Researcher: A phenylalanine on a helix of YgaV, a putative HTH-type transcriptional regulator from Paracoccaceae, sits at the heart of the site covered by this 94-residue minibinder.

The target is: MEQSRVLAALSAMAHDKRLEIVRLLASHAPVGLHAGDIAAQTGLGASALSFHLTALTDAALVKPSREGRHIRYRLCLGHVGAVFAYLLNDCCGAAPEIRDRCLHHGCADQSGIAKT

The starting binder is: SGPAKLAKKLEGTLKTLEDVKNGKADFDDFQDELRGLMNPEDFLDTYVALAKEDPEAFRKLKAASADPNGSEDAMLAYLEIMIKHRIKKLKEQQ

Computed backbone of the complex, before any changes:
Amino acid sequence: MEQSRVLAALSAMAHDKRLEIVRLLASHAPVGLHAGDIAAQTGLGASALSFHLTALTDAALVKPSREGRHIRYRLCLGHVGAVFAYLLNDCCGAAPEIRDRCLHHGCADQSGIAKT
Amino acid sequence: SGPAKLAKKLEGTLKTLEDVKNGKADFDDFQDELRGLMNPEDFLDTYVALAKEDPEAFRKLKAASADPNGSEDAMLAYLEIMIKHRIKKLKEQQ
């Protein structure tokens, strides 16, 4: 993954409401949520939700799909995973302790091996 | 008709938006007015239409949403573009 794409994703998540939306969609992955449910659970009105969802969509972190009269948003799990893989692999080559701390704290373990 | 009446109401909401920019109206009152006129589906439909039909406005829309502070001014710029294009689409349904 190119650094510019990683920076765009991190920049989009660097907002309290956008991070809240990302966390909410992660907890409902892979199915996602209707836009109305996101609004209700975040307390955002439709205009503010549209503003933040546009930022997340343009950063490829979320994807809308139309379901009849409703719109469902899903977290883009592949893209999110690629962003974190860039950080862990490219950073961890210089600082392996970061990878070890992530695995110890129960972060996503791409190796599948729990350390004791 | 339904679309023409809604377009006229949204034109009034654009006037309210301009008043907010000039300190003559309250941002929350503007958002309440807009809530009755555009739902989340309307915003997405307008986003898709902008991407196809007005690349310059779409670029400005994305730039406004990318503002790192998520400021009231950035949101007003974003919403102005959305409302204007929604009005255009409603008038095309005539």
């Amino acid at each position: 993954m190119e650094q510019s794409r990683v920076l765009a994703a991190l920049s989009a998540m660097a907002h309290d409401k956008r991070l809240e939306i990302v966390r909410l969609l992660a907890s409902h992955a892979p199915v996602g949520l209707h836009a109305g449910d996101i609004a209700a659970q975040t307390g955002l009105g439709a205009s503010a939700l549209s503003f933040h969802l546009t930022a997340l969509t343009d950063a490829a972190l979320v994807k809308p799909s139309r379901e009849g009269r409703h719109i469902r948003y899903r977290l883009c799990l592949g893209h999110v995973g690629a962003v974190f893989a860039y950080l862990l692999n490219d950073c961890c080559g210089a600082a392996p302790e970061i990878r070890d701390r992530c695995l110890h704290h129960g972060c996503a373990d791409q190796s599948g091996i729990a350390k004791t | 008709s339904g679309p023409a009446k809604l377009a006229k109401k949204l034109e009034g909401t654009l006037k309210t938006l301009e008043d907010v920019k000039n300190g003559k109206a309250d941002f929350d009152d503007f958002q309440d007015e807009l809530r009755g006129l555009m739902n989340p589906e309307d915003f997405l439909d307008t986003y898709v239409a902008l991407a196809k039909e007005d690349p310059e406005a779409f670029r400005k829309l994305k730039a406004a949403s990318a503002d790192p502070n998520g400021s009231e001014d950035a949101m007003l710029a974003y919403l102005e573009i959305m409302i204007k294009h929604r009005i255009k689409k409603l008038k095309e349904q005539q």

How do they meet?

Modeller: All structures and outcomes here are computed, not measured. That residue, target Phe51, lies against binder Ser65, Ala74, Met75 and Tyr78, from helices 4 and 5. Binder helix 3 reaches across to the target's strands, around Pro64, Arg66 and Ile71, while helix 2 meets target Ser47.

Researcher: Take the start as the incumbent, the best design so far. Is tyrosine in place of binder Leu44 likely to gain or lose affinity?

Modeller: It is predicted to gain a great deal, and this variant becomes the incumbent. Both side chains rest on target Pro64 and Ile71, while binder Pro40 loses its contact with target Ala35. With the partners of position 44 unchanged, my inference is that a flat ring covers this nonpolar patch better than branched leucine.

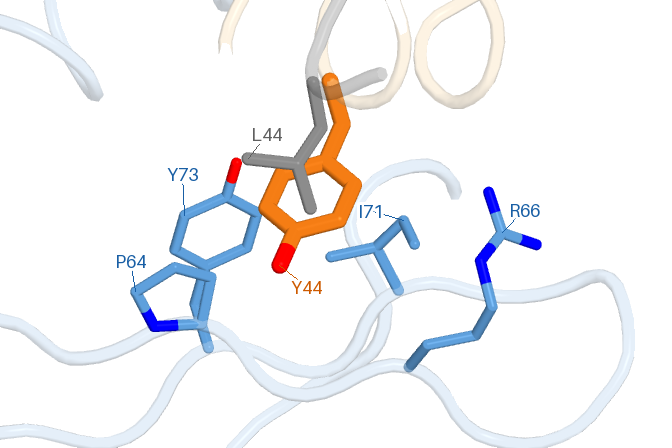
Tyrosine (orange) in place of binder Leu44 (gray), with target Pro64, Arg66, Ile71 and Tyr73 in blue. Each close-up shows one of several predicted models, with close polar atoms joined by dashes; the description keeps to bonds found in a majority of the models.

Researcher: Is lysine in place of binder Met38 better, worse or the same as the incumbent?

Modeller: Far worse, by prediction. Either loop residue only grazes target Ala46, so the contacts don't explain the loss. Methionine may help support the binder's own loop, and it stays.

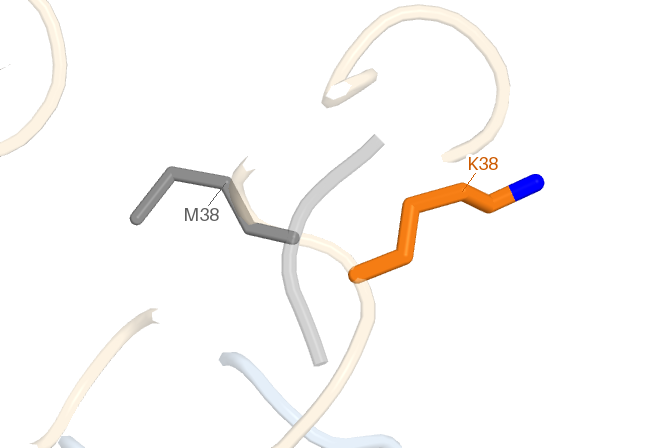
Lysine in place of binder Met38, with no target residue near enough to draw.

Researcher: Can phenylalanine in place of binder Tyr78 be regarded as beneficial?

Modeller: No, it is predicted to be inconsequential, so tyrosine remains. The ring still lies against target Ser50, Phe51 and Thr54, but the hydrogen bonds to Ser50 and Thr54 disappear. They apparently add little net benefit, perhaps because water can satisfy the same groups.

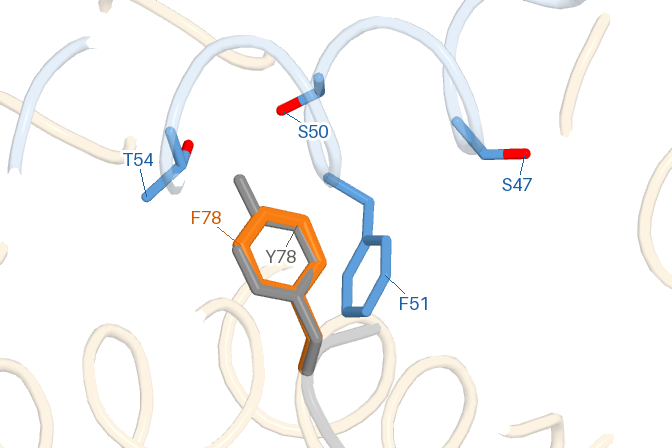
Phenylalanine in place of binder Tyr78, beside target Ser47, Ser50, Phe51 and Thr54.

Researcher: What is the expected outcome of tryptophan in place of binder Glu41?

Modeller: Probably much diminished binding. Glutamate, on helix 3, only skims target Arg66, Arg69, His70 and Ile71, whereas tryptophan presses against Arg66, Gly68, Arg69 and Ile71. More contact need not mean a better fit, and the bulky ring may crowd this turn of the target.

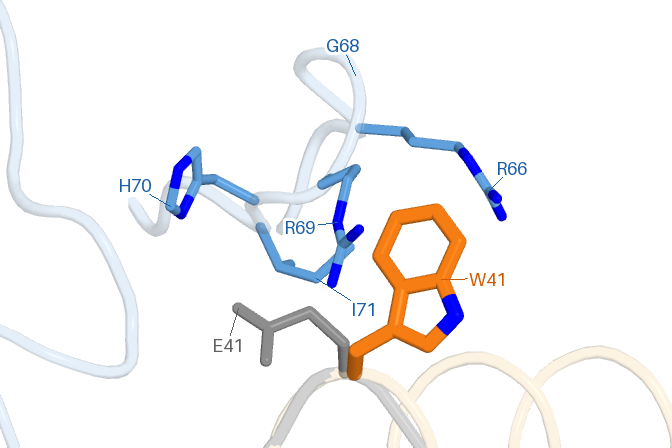
Tryptophan in place of binder Glu41, with target Arg66, Gly68, Arg69, His70 and Ile71.

Researcher: Would glutamine in place of binder Tyr44 gain or lose affinity?

Modeller: It is expected to lose heavily. The packing against target Pro64 and Ile71 goes, and glutamine instead touches target Asp58 and hydrogen-bonds to the backbone of Thr57. That polar contact seems a poor substitute for covering the nonpolar patch.

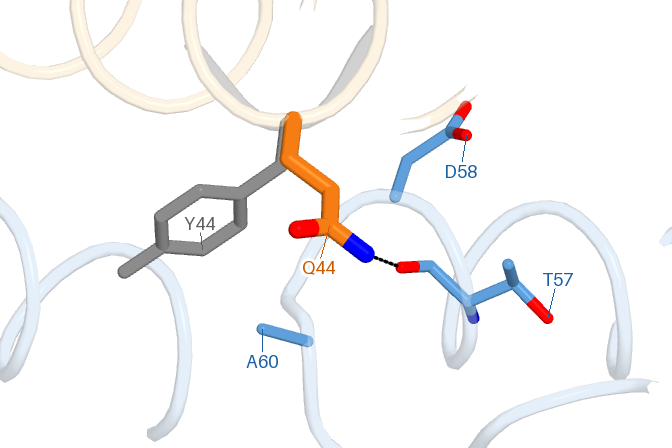
Glutamine in place of binder Tyr44, with the old binder overlaid on the new pose, near target Thr57, Asp58 and Ala60.

Researcher: How does glutamate in place of binder Tyr78 compare with the incumbent?

Modeller: It is predicted to be far worse. Tyrosine sits against target Ser50, Phe51 and Thr54, but the glutamate variant cannot be placed reliably, so its contacts are unknown. Trading a ring for a charge beside Phe51 is plausibly costly.

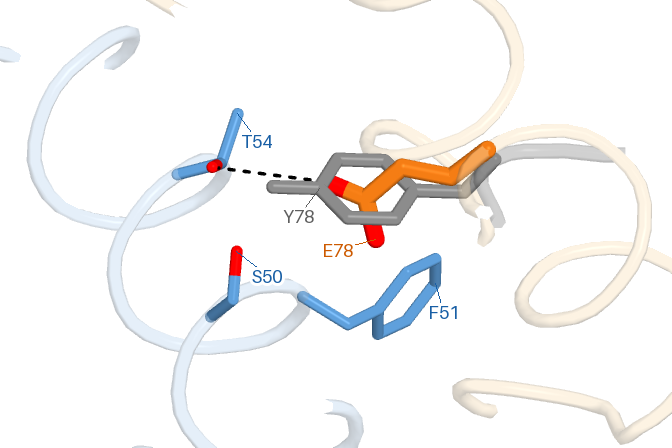
Glutamate in place of binder Tyr78, with target Ser50, Phe51 and Thr54.

Researcher: Does lysine in place of binder Arg35 help engage the target?

Modeller: No, it makes little predicted difference. Arginine, on helix 2, just brushes target Gly45, and lysine finds no lasting partner. One long, positive side chain replaces another, and neither appears to offer much.

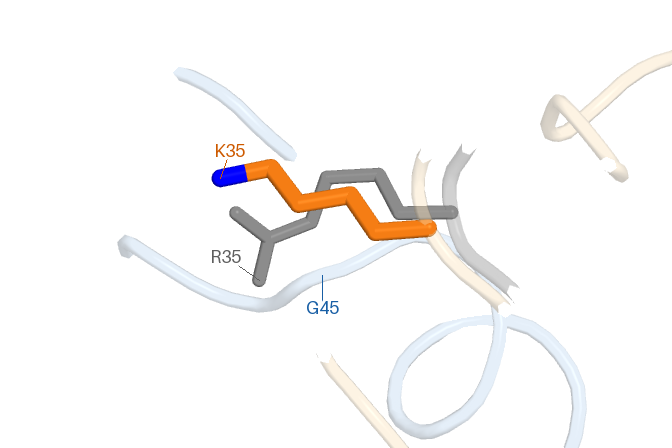
Lysine in place of binder Arg35, near target Gly45.

Researcher: What should I expect from tryptophan in place of binder Tyr44?

Modeller: Weaker predicted binding. Tryptophan meets target Pro64 and Ile71 just as tyrosine does, so the contacts alone give no reason. I infer that being aromatic is not enough, and that the larger double ring fits less well.

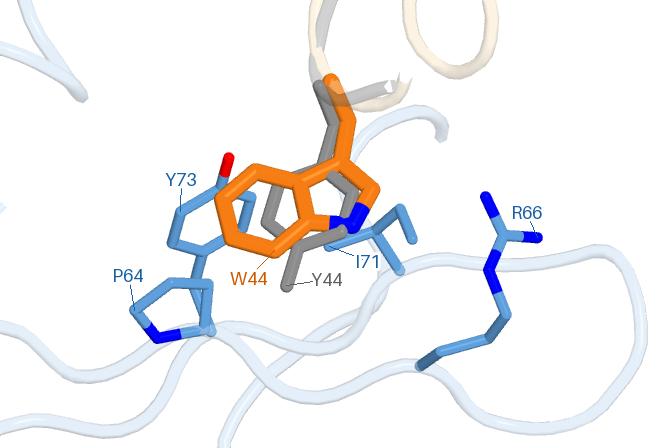
Tryptophan in place of binder Tyr44, beside target Pro64, Arg66, Ile71 and Tyr73.

Researcher: Is affinity likely to rise or fall with leucine in place of binder Glu41?

Modeller: Likely neither; predicted affinity holds and glutamate stays. Leucine turns glancing contacts into packing against target Arg66, Arg69 and Ile71, and binder Tyr44 also reaches Arg66. The negative charge thus seems dispensable, which points to size or shape as tryptophan's problem here.

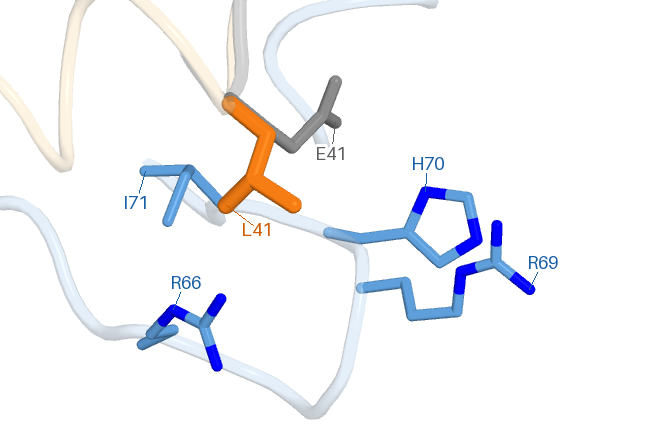
Leucine in place of binder Glu41, with target Arg66, Arg69, His70 and Ile71.

Researcher: Is arginine in place of binder Gly70 better, worse or the same?

Modeller: About the same, as modelled. The loop glycine lightly touches target His15 and Phe51, while arginine settles on nothing in the target. The backbone of binder Ser65 gains a hydrogen bond to target Arg18, with no evident benefit.

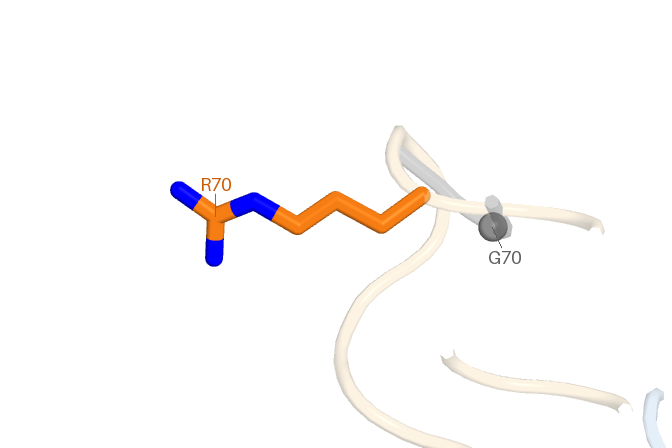
Arginine in place of binder Gly70, with the old binder overlaid on the new pose and no target residue close enough to show.

Researcher: Is tyrosine in place of binder Ser65 beneficial?

Modeller: No, it is predicted to be detrimental. Tyrosine keeps serine's contacts with target Phe51, Thr54 and Ala55 and adds packing and a hydrogen bond to Asp58. Binder Pro40 regains target Ala35, but binder Lys62 loses its packing against Asp58. The ring may displace that neighbour where a small residue lets the helices sit close.

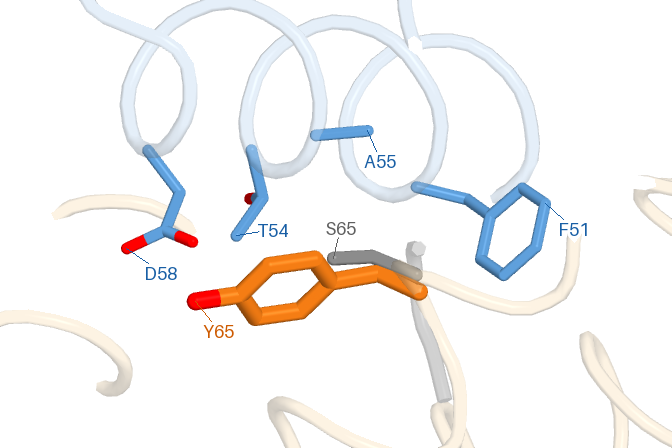
Tyrosine in place of binder Ser65, facing target Phe51, Thr54, Ala55 and Asp58.

Researcher: What is the likely result of isoleucine in place of binder Ala64?

Modeller: Binding is expected to be unchanged. Both residues only graze target Phe51, so the added bulk seems to cover little. The hydrogen bond from the backbone of binder Ser65 to target Arg18 appears here too, again without a clear gain.

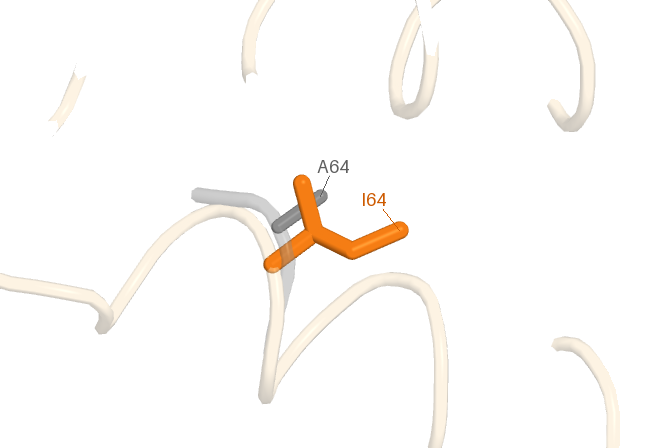
Isoleucine in place of binder Ala64, with no target residue within drawing range.

Researcher: Does phenylalanine in place of binder Tyr44 stand to gain or lose affinity?

Modeller: Neither; computed affinity holds, and tyrosine is retained. Phenylalanine covers target Pro64 and Ile71 too. Taken with leucine, glutamine and tryptophan, this suggests that a single aromatic ring is what matters and the hydroxyl is optional.

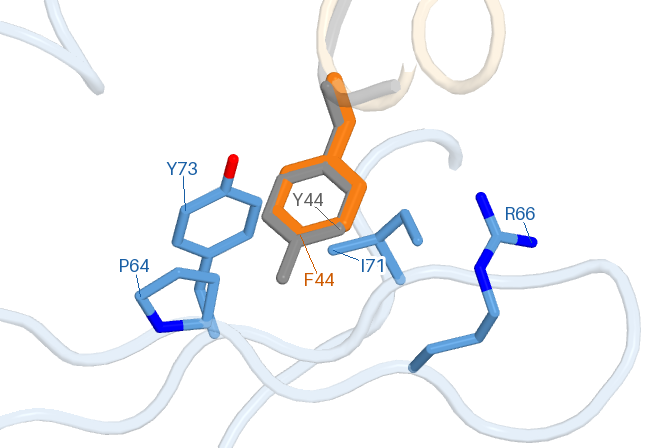
Phenylalanine in place of binder Tyr44, with target Pro64, Arg66, Ile71 and Tyr73.

Researcher: Where does methionine in place of binder Asn69 rank against the incumbent?

Modeller: About level in the predictions. Either side chain makes only slight contact with target His15, so this loop position seems too peripheral for a greasier residue to matter.

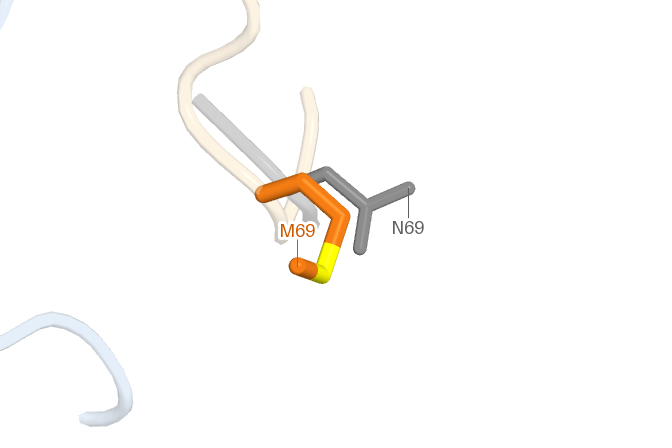
Methionine in place of binder Asn69, with no target residue near enough to appear.

Researcher: Can glutamine in place of binder Tyr78 be counted as helpful?

Modeller: No, it is predicted to be strongly detrimental. Glutamine keeps target Phe51 but gives up Ser50 and Thr54. Binder Tyr47 and Ser65 gain hydrogen bonds to target Asp58, while binder Lys62 loses a salt bridge to it. Binder Ser65 also leaves target Phe51, and binder Met75 leaves target Ala48. Since phenylalanine is tolerated, the ring probably holds this region in register.

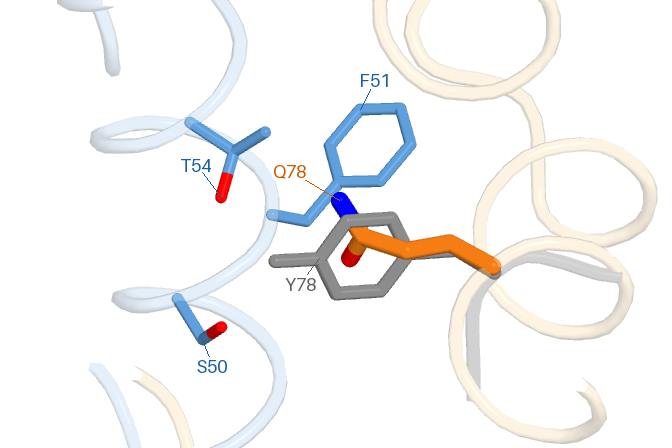
Glutamine in place of binder Tyr78, beside target Ser50, Phe51 and Thr54.

Researcher: What outcome is expected for aspartate in place of binder Arg35?

Modeller: Improved predicted binding, and this variant, which keeps Tyr44, becomes the incumbent. Where arginine hardly reaches target Gly45, aspartate nestles against Gly45 and Ala46 and hydrogen-bonds to both the backbone and side chain of Ser47. A target helix begins here, and helix starts expose backbone amides that suit a short, negative side chain. That could explain why aspartate helps and lysine doesn't.

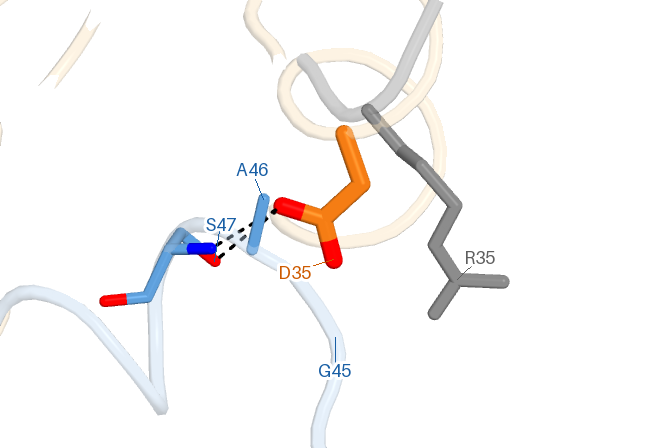
Aspartate in place of binder Arg35, with target Gly45, Ala46 and Ser47.

Researcher: Is asparagine in place of binder Lys62 likely to gain or lose affinity?

Modeller: Likely neither; modelled affinity holds, and lysine stays. Asparagine still lies against target Asp58 but cannot form lysine's salt bridge. That charge pair seems to be worth little, as is common at protein surfaces.

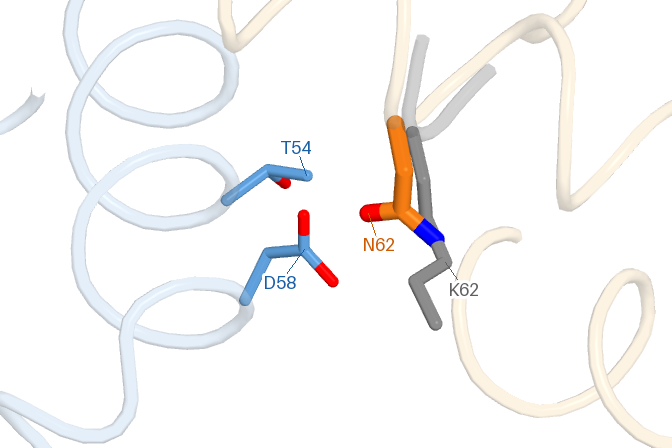
Asparagine in place of binder Lys62, near target Thr54 and Asp58.

Researcher: Is valine in place of binder Leu34 better, worse or the same as the incumbent?

Modeller: The same, by prediction. Leucine only brushes target Ser47, and the shorter valine has no consistent target contact, so there seems little to lose.

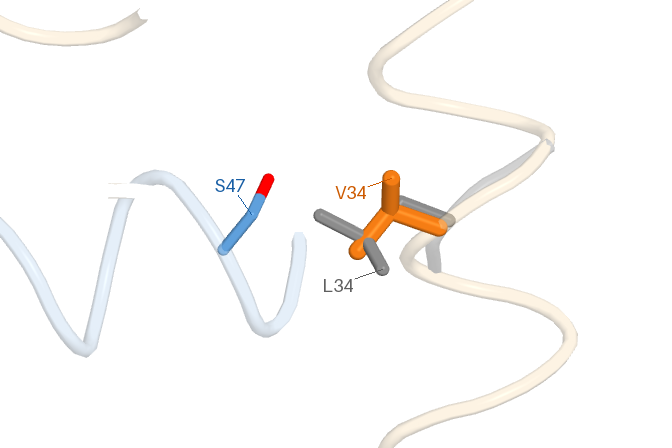
Valine in place of binder Leu34, near target Ser47.

Researcher: Would tyrosine in place of binder Leu34 benefit engagement?

Modeller: No, it is computed to be detrimental, and leucine stays. Tyrosine makes fuller contact with target Ser47, which does not itself explain the loss. Given that valine is tolerated, the ring may be too large for the space.

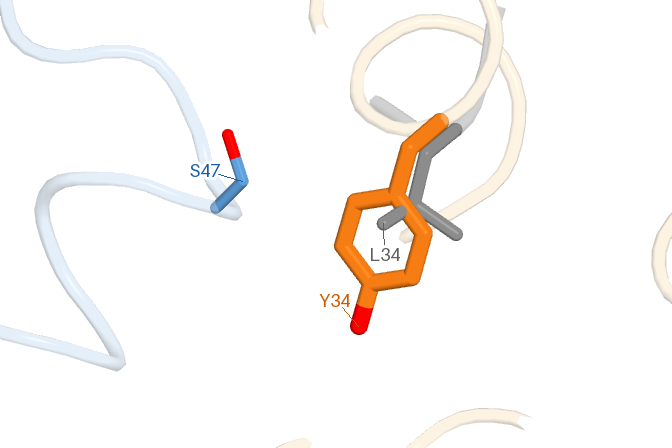
Tyrosine in place of binder Leu34, beside target Ser47.

Researcher: Which design ranks best overall?

Modeller: The one with tyrosine in place of Leu44 and aspartate in place of Arg35. It is predicted to bind far better than the start, and its interface is modelled with confidence.

Its sequence is: SGPAKLAKKLEGTLKTLEDVKNGKADFDDFQDELDGLMNPEDFYDTYVALAKEDPEAFRKLKAASADPNGSEDAMLAYLEIMIKHRIKKLKEQQ

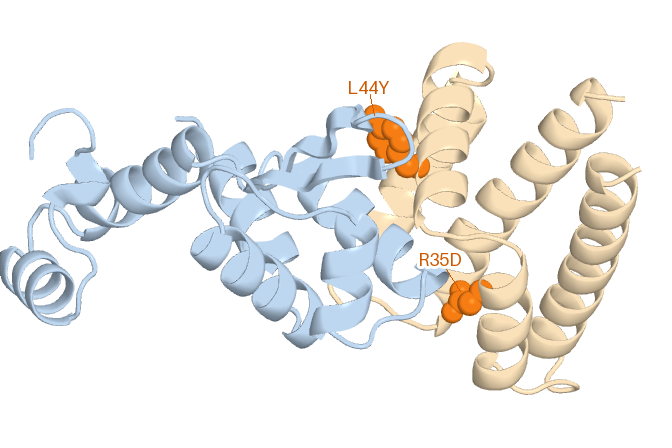
The whole final complex, with the target pale blue, the binder pale orange and the side chains that differ from the start as orange spheres.

Researcher: What does this target want from a binder?

Modeller: The predictions favor a single aromatic ring, tyrosine or phenylalanine, at binder position 44 over target Pro64 and Ile71, and another at binder position 78 against target Ser50, Phe51 and Thr54. They also favor aspartate at binder position 35, where the helix bearing target Ser47 begins. Binder Gln31, Phe43 and Asp45 supply a hydrogen bond, packing and a salt bridge respectively, though no variant tests their worth.

On the binder, the predictions argue against glutamine or tryptophan at 44, glutamine or glutamate at 78, and lysine in place of Met38. They also prefer serine to tyrosine at 65, leucine or valine to tyrosine at 34, and glutamate or leucine to tryptophan at 41. At each of those positions, a bulky ring adds contact yet lowers predicted affinity.